# Substitutions in a minibinder against molybdopterin synthase catalytic subunit 1

The target is molybdopterin synthase catalytic subunit 1: MTSDDPIRLLALRETPLSVDEVHRAVADDAAGGTVLFVGSVRDHDGPTVEGADRAAVTSLEYSAHPTAEAELRRVAADVVAEFPGCALAATHRLGRLAVGDLAVVVAVSAAHRGEAFAASRRLIDDLKRRVPIWKHQRFADGSEEWVGAGVGCSAPTAPVA

Starting binder: DLDIKKVKTLKEFADFVIKVLKKEGIPLDKYSVYNAFSKYASYLVSLLRKEFKGKSDKEIFKIFNKFHDELVEKAESQ

Computed backbone of the complex, before any changes:
């Protein structure tokens, strides 16, 4: 029996994410449109800092504030309230990832594609703005950087003094 | 004007975040604080590593989260 709850799956996981799991979670015979968003770890992230070539990203770790699951649920609740008739699922990876690993998988299904796109954009944007997940990057030269999950890797470092 | 590079302490970082949000007309709440932290996270970690030398990355992350919570509480109490 298919759940009547439009929030089909929310998870922060230290295990590999599955596109198929998230896609199936929003399956609906009445849905004419499904939008999937898949974010992967890339070997380069953002522009070089202050004119120096940045070494390639060798690993990435996502860490979540203890309130991150509650905030993810609030984001999802706000989206389904704004877009009645949509179903959604969102998973985000935690822990250490390698280049090519899936960092985030989001899906939204709706009767029509316009709604699916609009709700998916809202979900992804609010996830990045409201859910406190931090990205810790390591580079081939041994340097490291912390940024918010929704922000590029361009933040400056504190001065050495 | 406001310049992150002049921030040397955790207290100055907190004051900087509040000043930036007020200058931009952005309401002070947990989401605006999170977004400001997201933008300046690497800078904050650098400050934490200087103040808490010898701490592991796991320990620094715990301090980072605690400091974030403190600023959120301050922002929401205003």
């Amino acid at each position: 029996m298919t759940s009547d709850d439009p929030i089909r799956l929310l998870a922060l996981r230290e295990t590999p994410l599955s596109v198929d799991e998230v896609h199936r979670a929003v399956a609906d015979d009445a849905a004419g449109g499904t939008v999937l968003f898949v974010g992967s770890v890339r070997d380069h992230d953002g522009p070089t800092v202050e004119g120096a070539d940045r070494a390639a990203v060798t690993s990435l770790e996502y860490s979540a504030h203890p309130t991150a699951e509650a905030e993810l649920r609030r984001v999802a609740a706000d989206v389904v309230a704004e877009f009645p008739g949509c179903a959604l699922a969102a998973t985000h990876r935690l822990g250490r990832l390698a280049v090519g690993d899936l960092a985030v998988v989001v899906a939204v299904s709706a009767a029509h594609r316009g709604e699916a796109f609009a709700a998916s954009r809202r979900l992804i944007d609010d996830l990045k703005r409201r859910v406190p997940i931090w990205k810790h990057q390591r580079f081939a030269d041994g340097s490291e950087e912390w940024v918010g999950a929704g922000v590029g890797c361009s933040a400056p470092t504190a001065p050495v003094a | 004007d406001l310049d992150i590079k002049k921030v040397k302490t955790l207290k100055e970082f907190a004051d900087f975040v509040i000043k930036v949000l007020k200058k931009e007309g952005i309401p002070l709440d947990k989401y605006s604080v999170y977004n400001a932290f997201s933008k300046y996270a690497s800078y904050l970690v650098s400050l934490l590593r200087k103040e808490f030398k010898g701490k592991s990355d796991k320990e620094i992350f715990k301090i980072f989260n605690k400091f974030h919570d403190e600023l959120v509480e301050k922002a929401e109490s205003q």

All structures and binding effects here are computed predictions, not experimental findings.

## Isoleucine in place of Lys50

Would the Ile50 variant bind more weakly than the starting design, or more strongly? Probably neither; predicted binding is roughly equal. Neither side chain keeps contact with the target, so the lost charge apparently matters little.

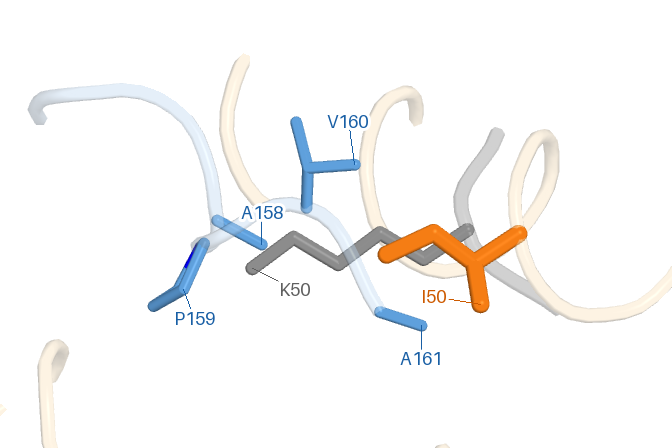
Isoleucine (orange) in place of binder Lys50 (gray), with target Ala158 to Ala161 (blue). These views use one predicted model apiece and draw its polar contacts as dashes; only those that persist from model to model count as bonds in the text.

## Serine in place of Tyr34, glycine in place of Asn35

Would these substitutions change predicted binding? Yes, they weaken it. In the binder's second helix, Tyr34 lies against target Arg129 to Pro132 and Trp134, and both original residues hydrogen-bond to target backbone. The variant cannot be placed reliably. Lost packing or glycine's tendency to loosen helices could be responsible.

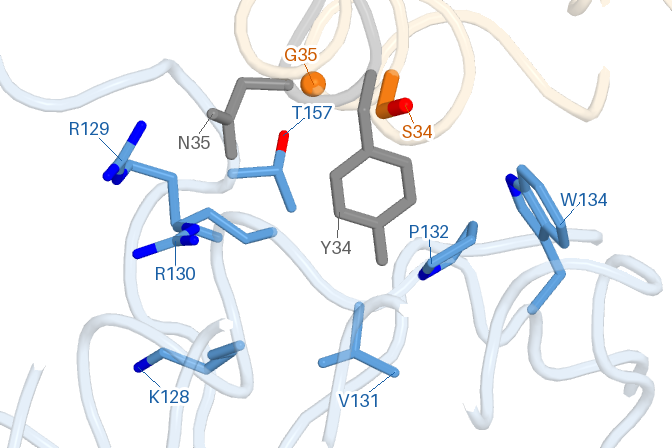
Serine and glycine in place of binder Tyr34 and Asn35, with target Arg129 and Trp134.

## Glutamate in place of Lys30

Does Glu30 reduce predicted binding? Yes, it does. Binder Lys30 forms a salt bridge with target Glu71, while the variant finds no dependable pose. Repulsion from Glu71 probably outweighs any attraction to nearby target Arg74.

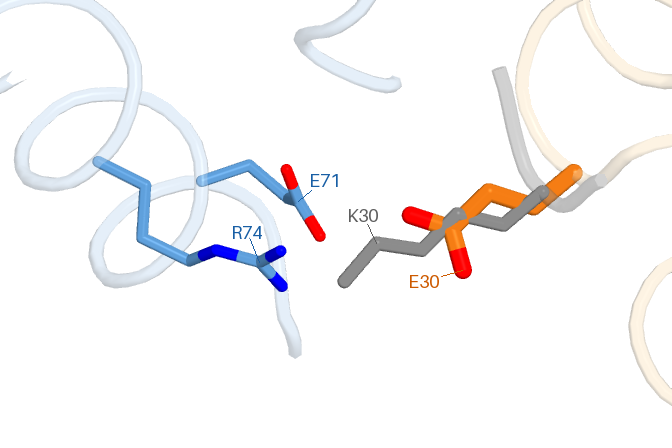
Glutamate in place of binder Lys30, with target Glu71 and Arg74.

## Lysine in place of Tyr31

Does the Lys31 variant bind more tightly than the starting design? No; modelled binding is weaker. Binder Tyr31 packs against and hydrogen-bonds to target Glu71 and Arg130. With lysine the pose is uncertain, perhaps because a flexible, positive chain poorly replaces a ring beside arginine.

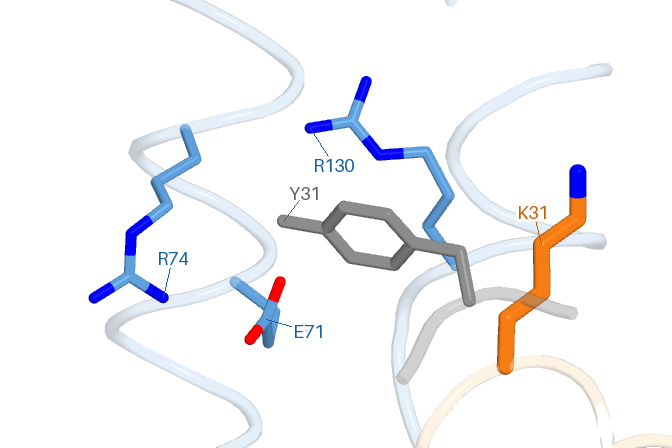
Lysine in place of binder Tyr31, with target Glu71 and Arg130.

## Tyrosine in place of Ser38, tryptophan in place of Tyr43

Is this variant a stronger or weaker binder? Neither; it is predicted to be about on par with the start. Binder Tyr38 rests on target Val147 and Gly148, which serine only grazes, while position 43 merely brushes the target either way. The added bulk seems to bring no net benefit.

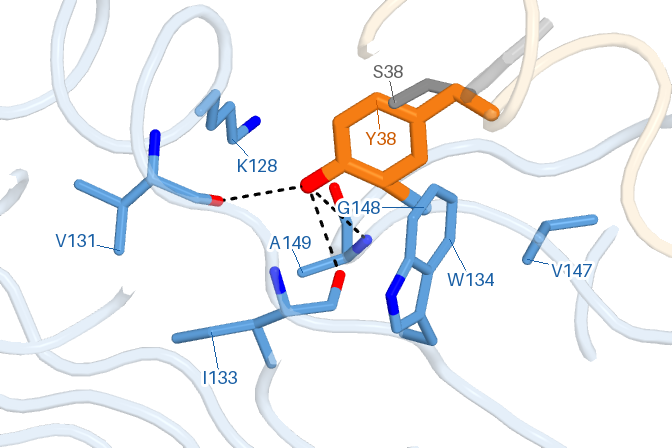
Tyrosine in place of binder Ser38, with target Val147 and Gly148.

## Valine in place of Leu47

Is predicted binding lower or higher with Val47? Essentially the same. Neither hydrophobic side chain steadily touches the target, and the start remains the best design so far.

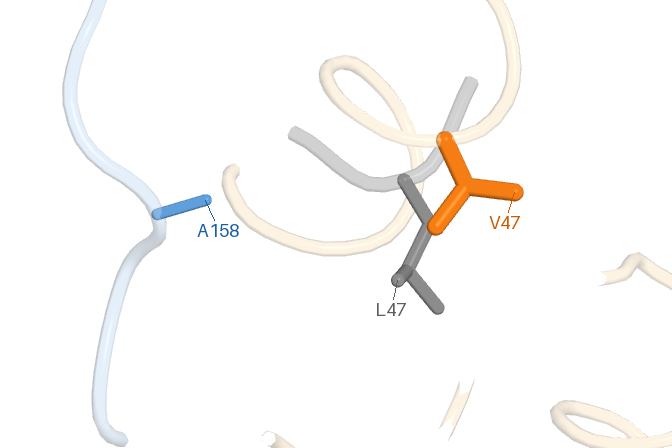
Valine in place of binder Leu47, with target Ala158.

## Phenylalanine in place of His68

Would the Phe68 variant bind more weakly or more strongly? More strongly, by prediction. In the binder's third helix, His68 leans on target Trp134; phenylalanine meets target His65 instead, and binder Asn65 gains contact with target Pro66. A nonpolar ring may suit this ring-lined patch better. Phe68 is kept.

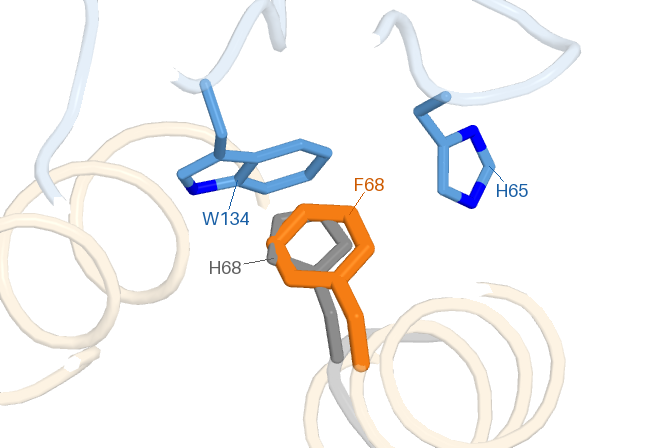
Phenylalanine in place of binder His68, with target His65 and Trp134.

## Leucine in place of Tyr34

Would the Leu34 variant bind differently from the best design so far? No, computed binding is about the same. Tyrosine's hydrogen bonds to the backbone of target Val131 and Ile133 disappear, but leucine still covers target Pro132 and Trp134. The binder shifts and gains packing on target Val147 to Ala149, which may compensate. Tyr34 stays.

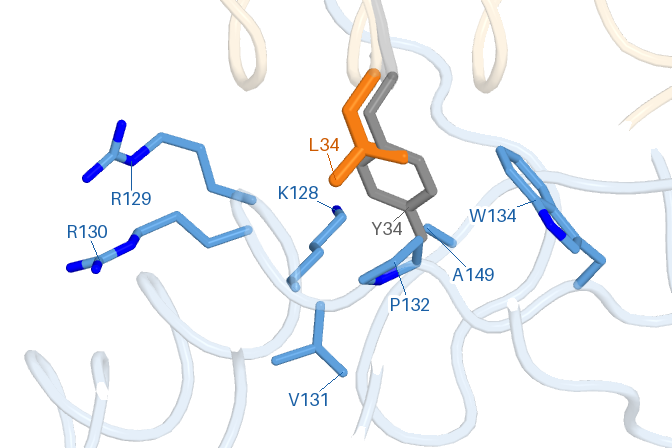
Leucine in place of binder Tyr34, with target Pro132, Trp134 and Ala149.

## Methionine in place of Arg49, asparagine in place of Phe68

Does this pair reduce predicted binding? Yes, greatly. Binder Arg49 forms a salt bridge with target Glu144, and Phe68 sits against target His65. Removing both charge and ring leaves no trustworthy pose, and either loss could dominate.

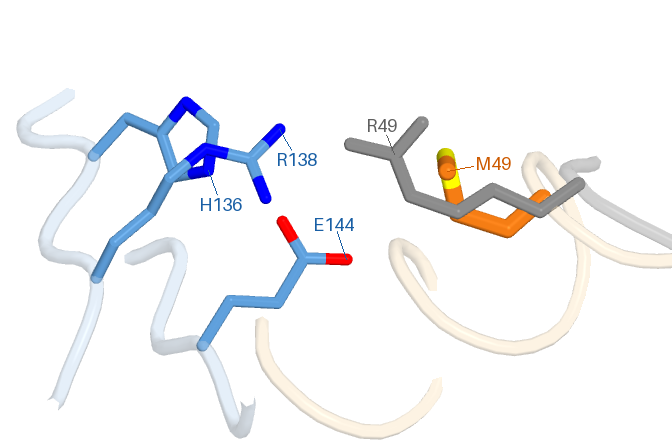
Methionine in place of binder Arg49, overlaid on the earlier pose, with target Arg138 and Glu144.

## Glutamine in place of Asn35, leucine in place of Ala36

Does this variant bind more tightly than the best design so far? Yes, it is predicted to. Binder Asn35 touches target Ala155, whereas the longer glutamine hydrogen-bonds to the backbone of target Arg129. Position 36 has no lasting target contact before or after, so any contribution from leucine is probably indirect. Both substitutions are carried forward.

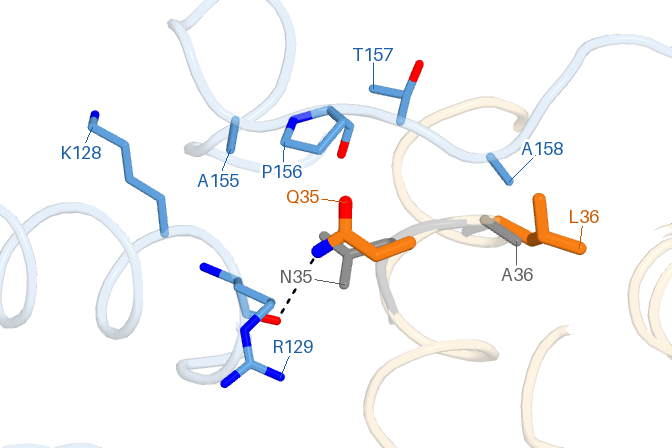
Glutamine and leucine in place of binder Asn35 and Ala36, with target Arg129 and Ala155.

## Phenylalanine in place of Asp57, serine in place of Phe68

Is this variant a stronger or weaker binder? Far weaker, by prediction. Binder Asp57 pairs with target Arg138, a salt bridge phenylalanine cannot make, and serine lacks the ring that meets target His65. No reliable pose emerges, and the two effects cannot be separated.

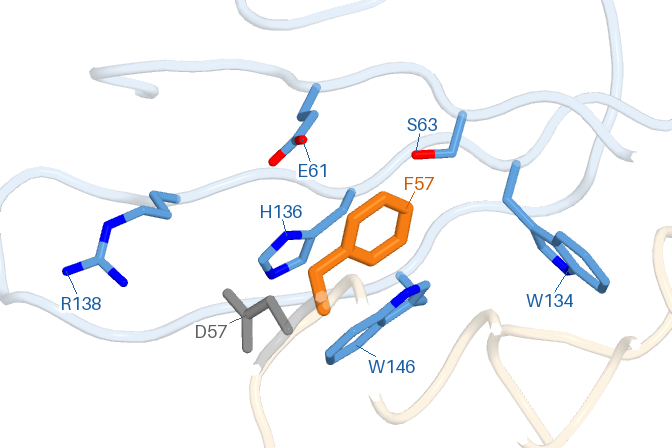
Phenylalanine in place of binder Asp57, with target His136 and Arg138.

## Aspartate in place of Tyr34, glycine in place of Ser38

Is expected binding lower or higher after these substitutions? Much lower. Binder Tyr34 covers target Val131, Pro132 and Trp134, and Ser38 touches target Val151. The variant's placement is uncertain. A charge probably suits this largely nonpolar patch badly, and glycine may destabilize the helix.

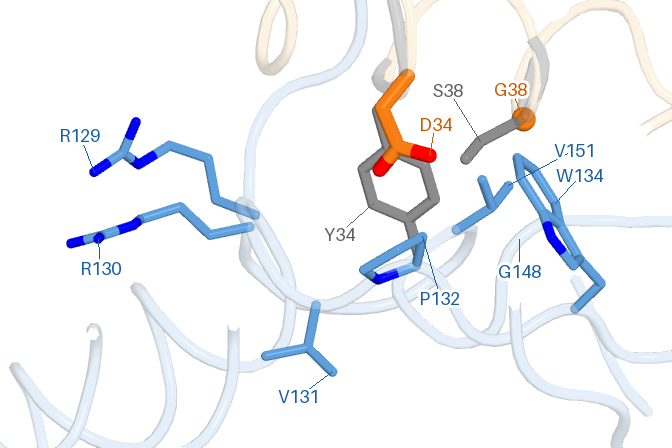
Aspartate and glycine in place of binder Tyr34 and Ser38, overlaid on the earlier pose, with target Trp134 and Val151.

## Glutamate in place of Val45, tyrosine in place of Phe64

Would this variant bind more weakly or more strongly? More weakly, the prediction suggests. Binder Val45 and Phe64 lie against target Trp146 and Trp134, respectively. Their replacements keep these contacts, with glutamate adding hydrogen bonds to Trp146 and tyrosine also reaching it. However, the binder shifts, losing its Arg49 salt bridge to target Glu144 and its Lys30 hydrogen bond to target Thr67. These losses may outweigh the gains.

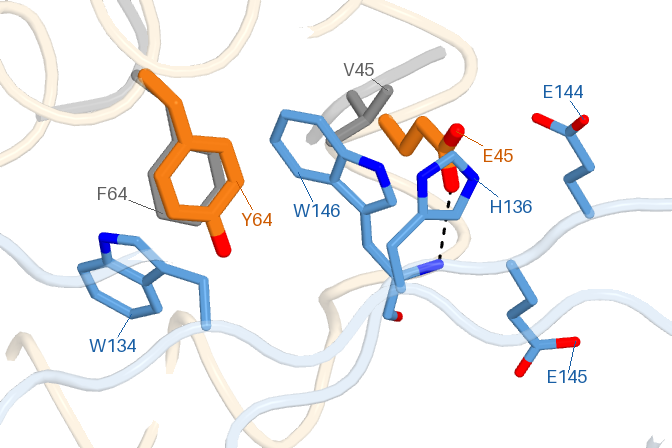
Glutamate and tyrosine in place of binder Val45 and Phe64, with target Trp134 and Trp146.

## Valine in place of Asn65

Would binder Val65 change predicted binding? Yes, it becomes far stronger. Valine gives up asparagine's hydrogen bond to target Trp134 but still nestles against target His65 and Pro66. Binder Ser38 now hydrogen-bonds to Trp134, and binder Phe64 reaches target Trp146. A compact nonpolar residue may help both helices settle. Val65 is kept.

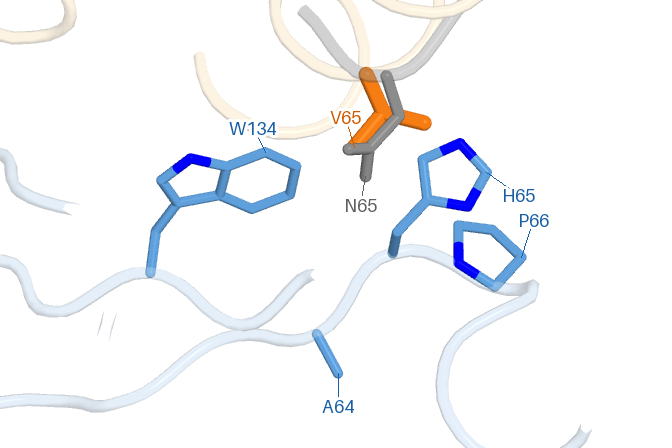
Valine in place of binder Asn65, with target His65, Pro66 and Trp134.

## Asparagine in place of Gln35

Does restoring Asn35 reduce binding? No, predicted binding holds. Both amides hydrogen-bond to the backbone of target Arg129, while packing moves from target Pro156 to Arg129. Glutamine's extra length therefore seems dispensable here, though the best design so far retains it.

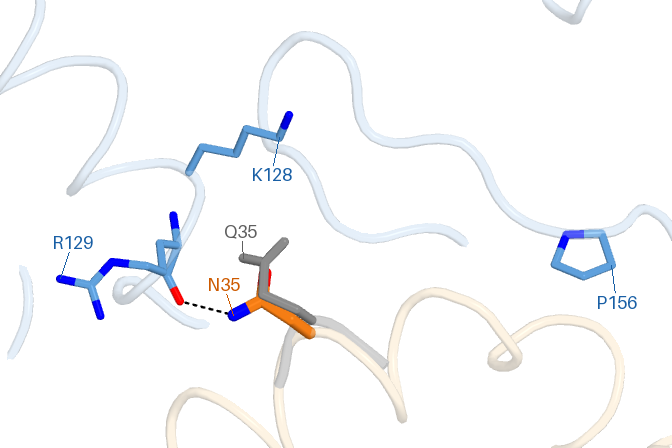
Asparagine in place of binder Gln35, with target Arg129 and Pro156.

## Glutamine in place of Phe61

Does the Gln61 variant bind more tightly? No; computed binding is weaker. Binder Phe61 spans target Ser63, Ala64, Trp134 and Trp146. Of these, glutamine keeps only Trp146, and its new hydrogen bond to target His136 apparently cannot replace the ring's broad packing.

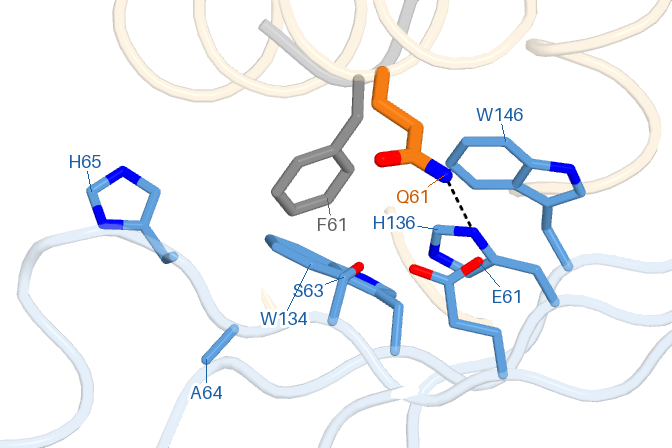
Glutamine in place of binder Phe61, with target Trp134, His136 and Trp146.

## What the predictions favor

The best design overall, predicted to bind far better than the start, carries Gln35, Leu36, Val65 and Phe68: DLDIKKVKTLKEFADFVIKVLKKEGIPLDKYSVYQLFSKYASYLVSLLRKEFKGKSDKEIFKIFVKFFDELVEKAESQ

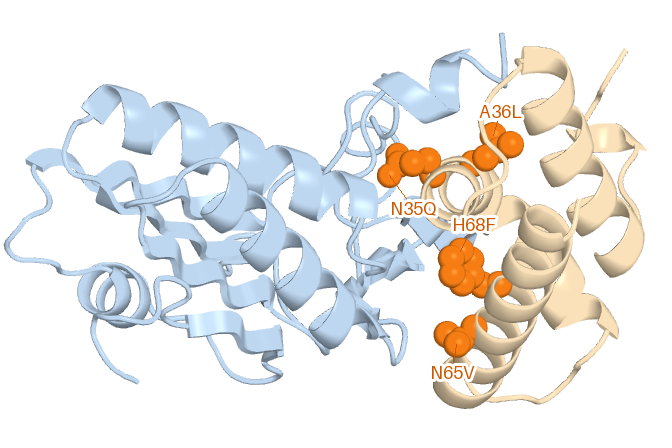
The final complex, with the target pale blue, the binder pale orange and substituted side chains as orange spheres.

The predictions favor a largely nonpolar binder face over target Trp134, Trp146, His65 and Pro66. On the binder, that means phenylalanine at 61 and 68, valine at 65, and a bulky residue such as tyrosine or leucine at 34, with Val45 and Phe64 alongside. Around this core they favor keeping binder Tyr31, an amide at 35 and Lys30 opposite target Glu71. The salt bridges of binder Arg49 and Asp57 may also matter, though each is changed only together with Phe68.

Variants that shrink the core residues, make them polar or reverse the charge at binder position 30 fare worse in prediction, even when they add hydrogen bonds. The substitutions tried at binder positions 47 and 50, which lack steady target contact, make little difference.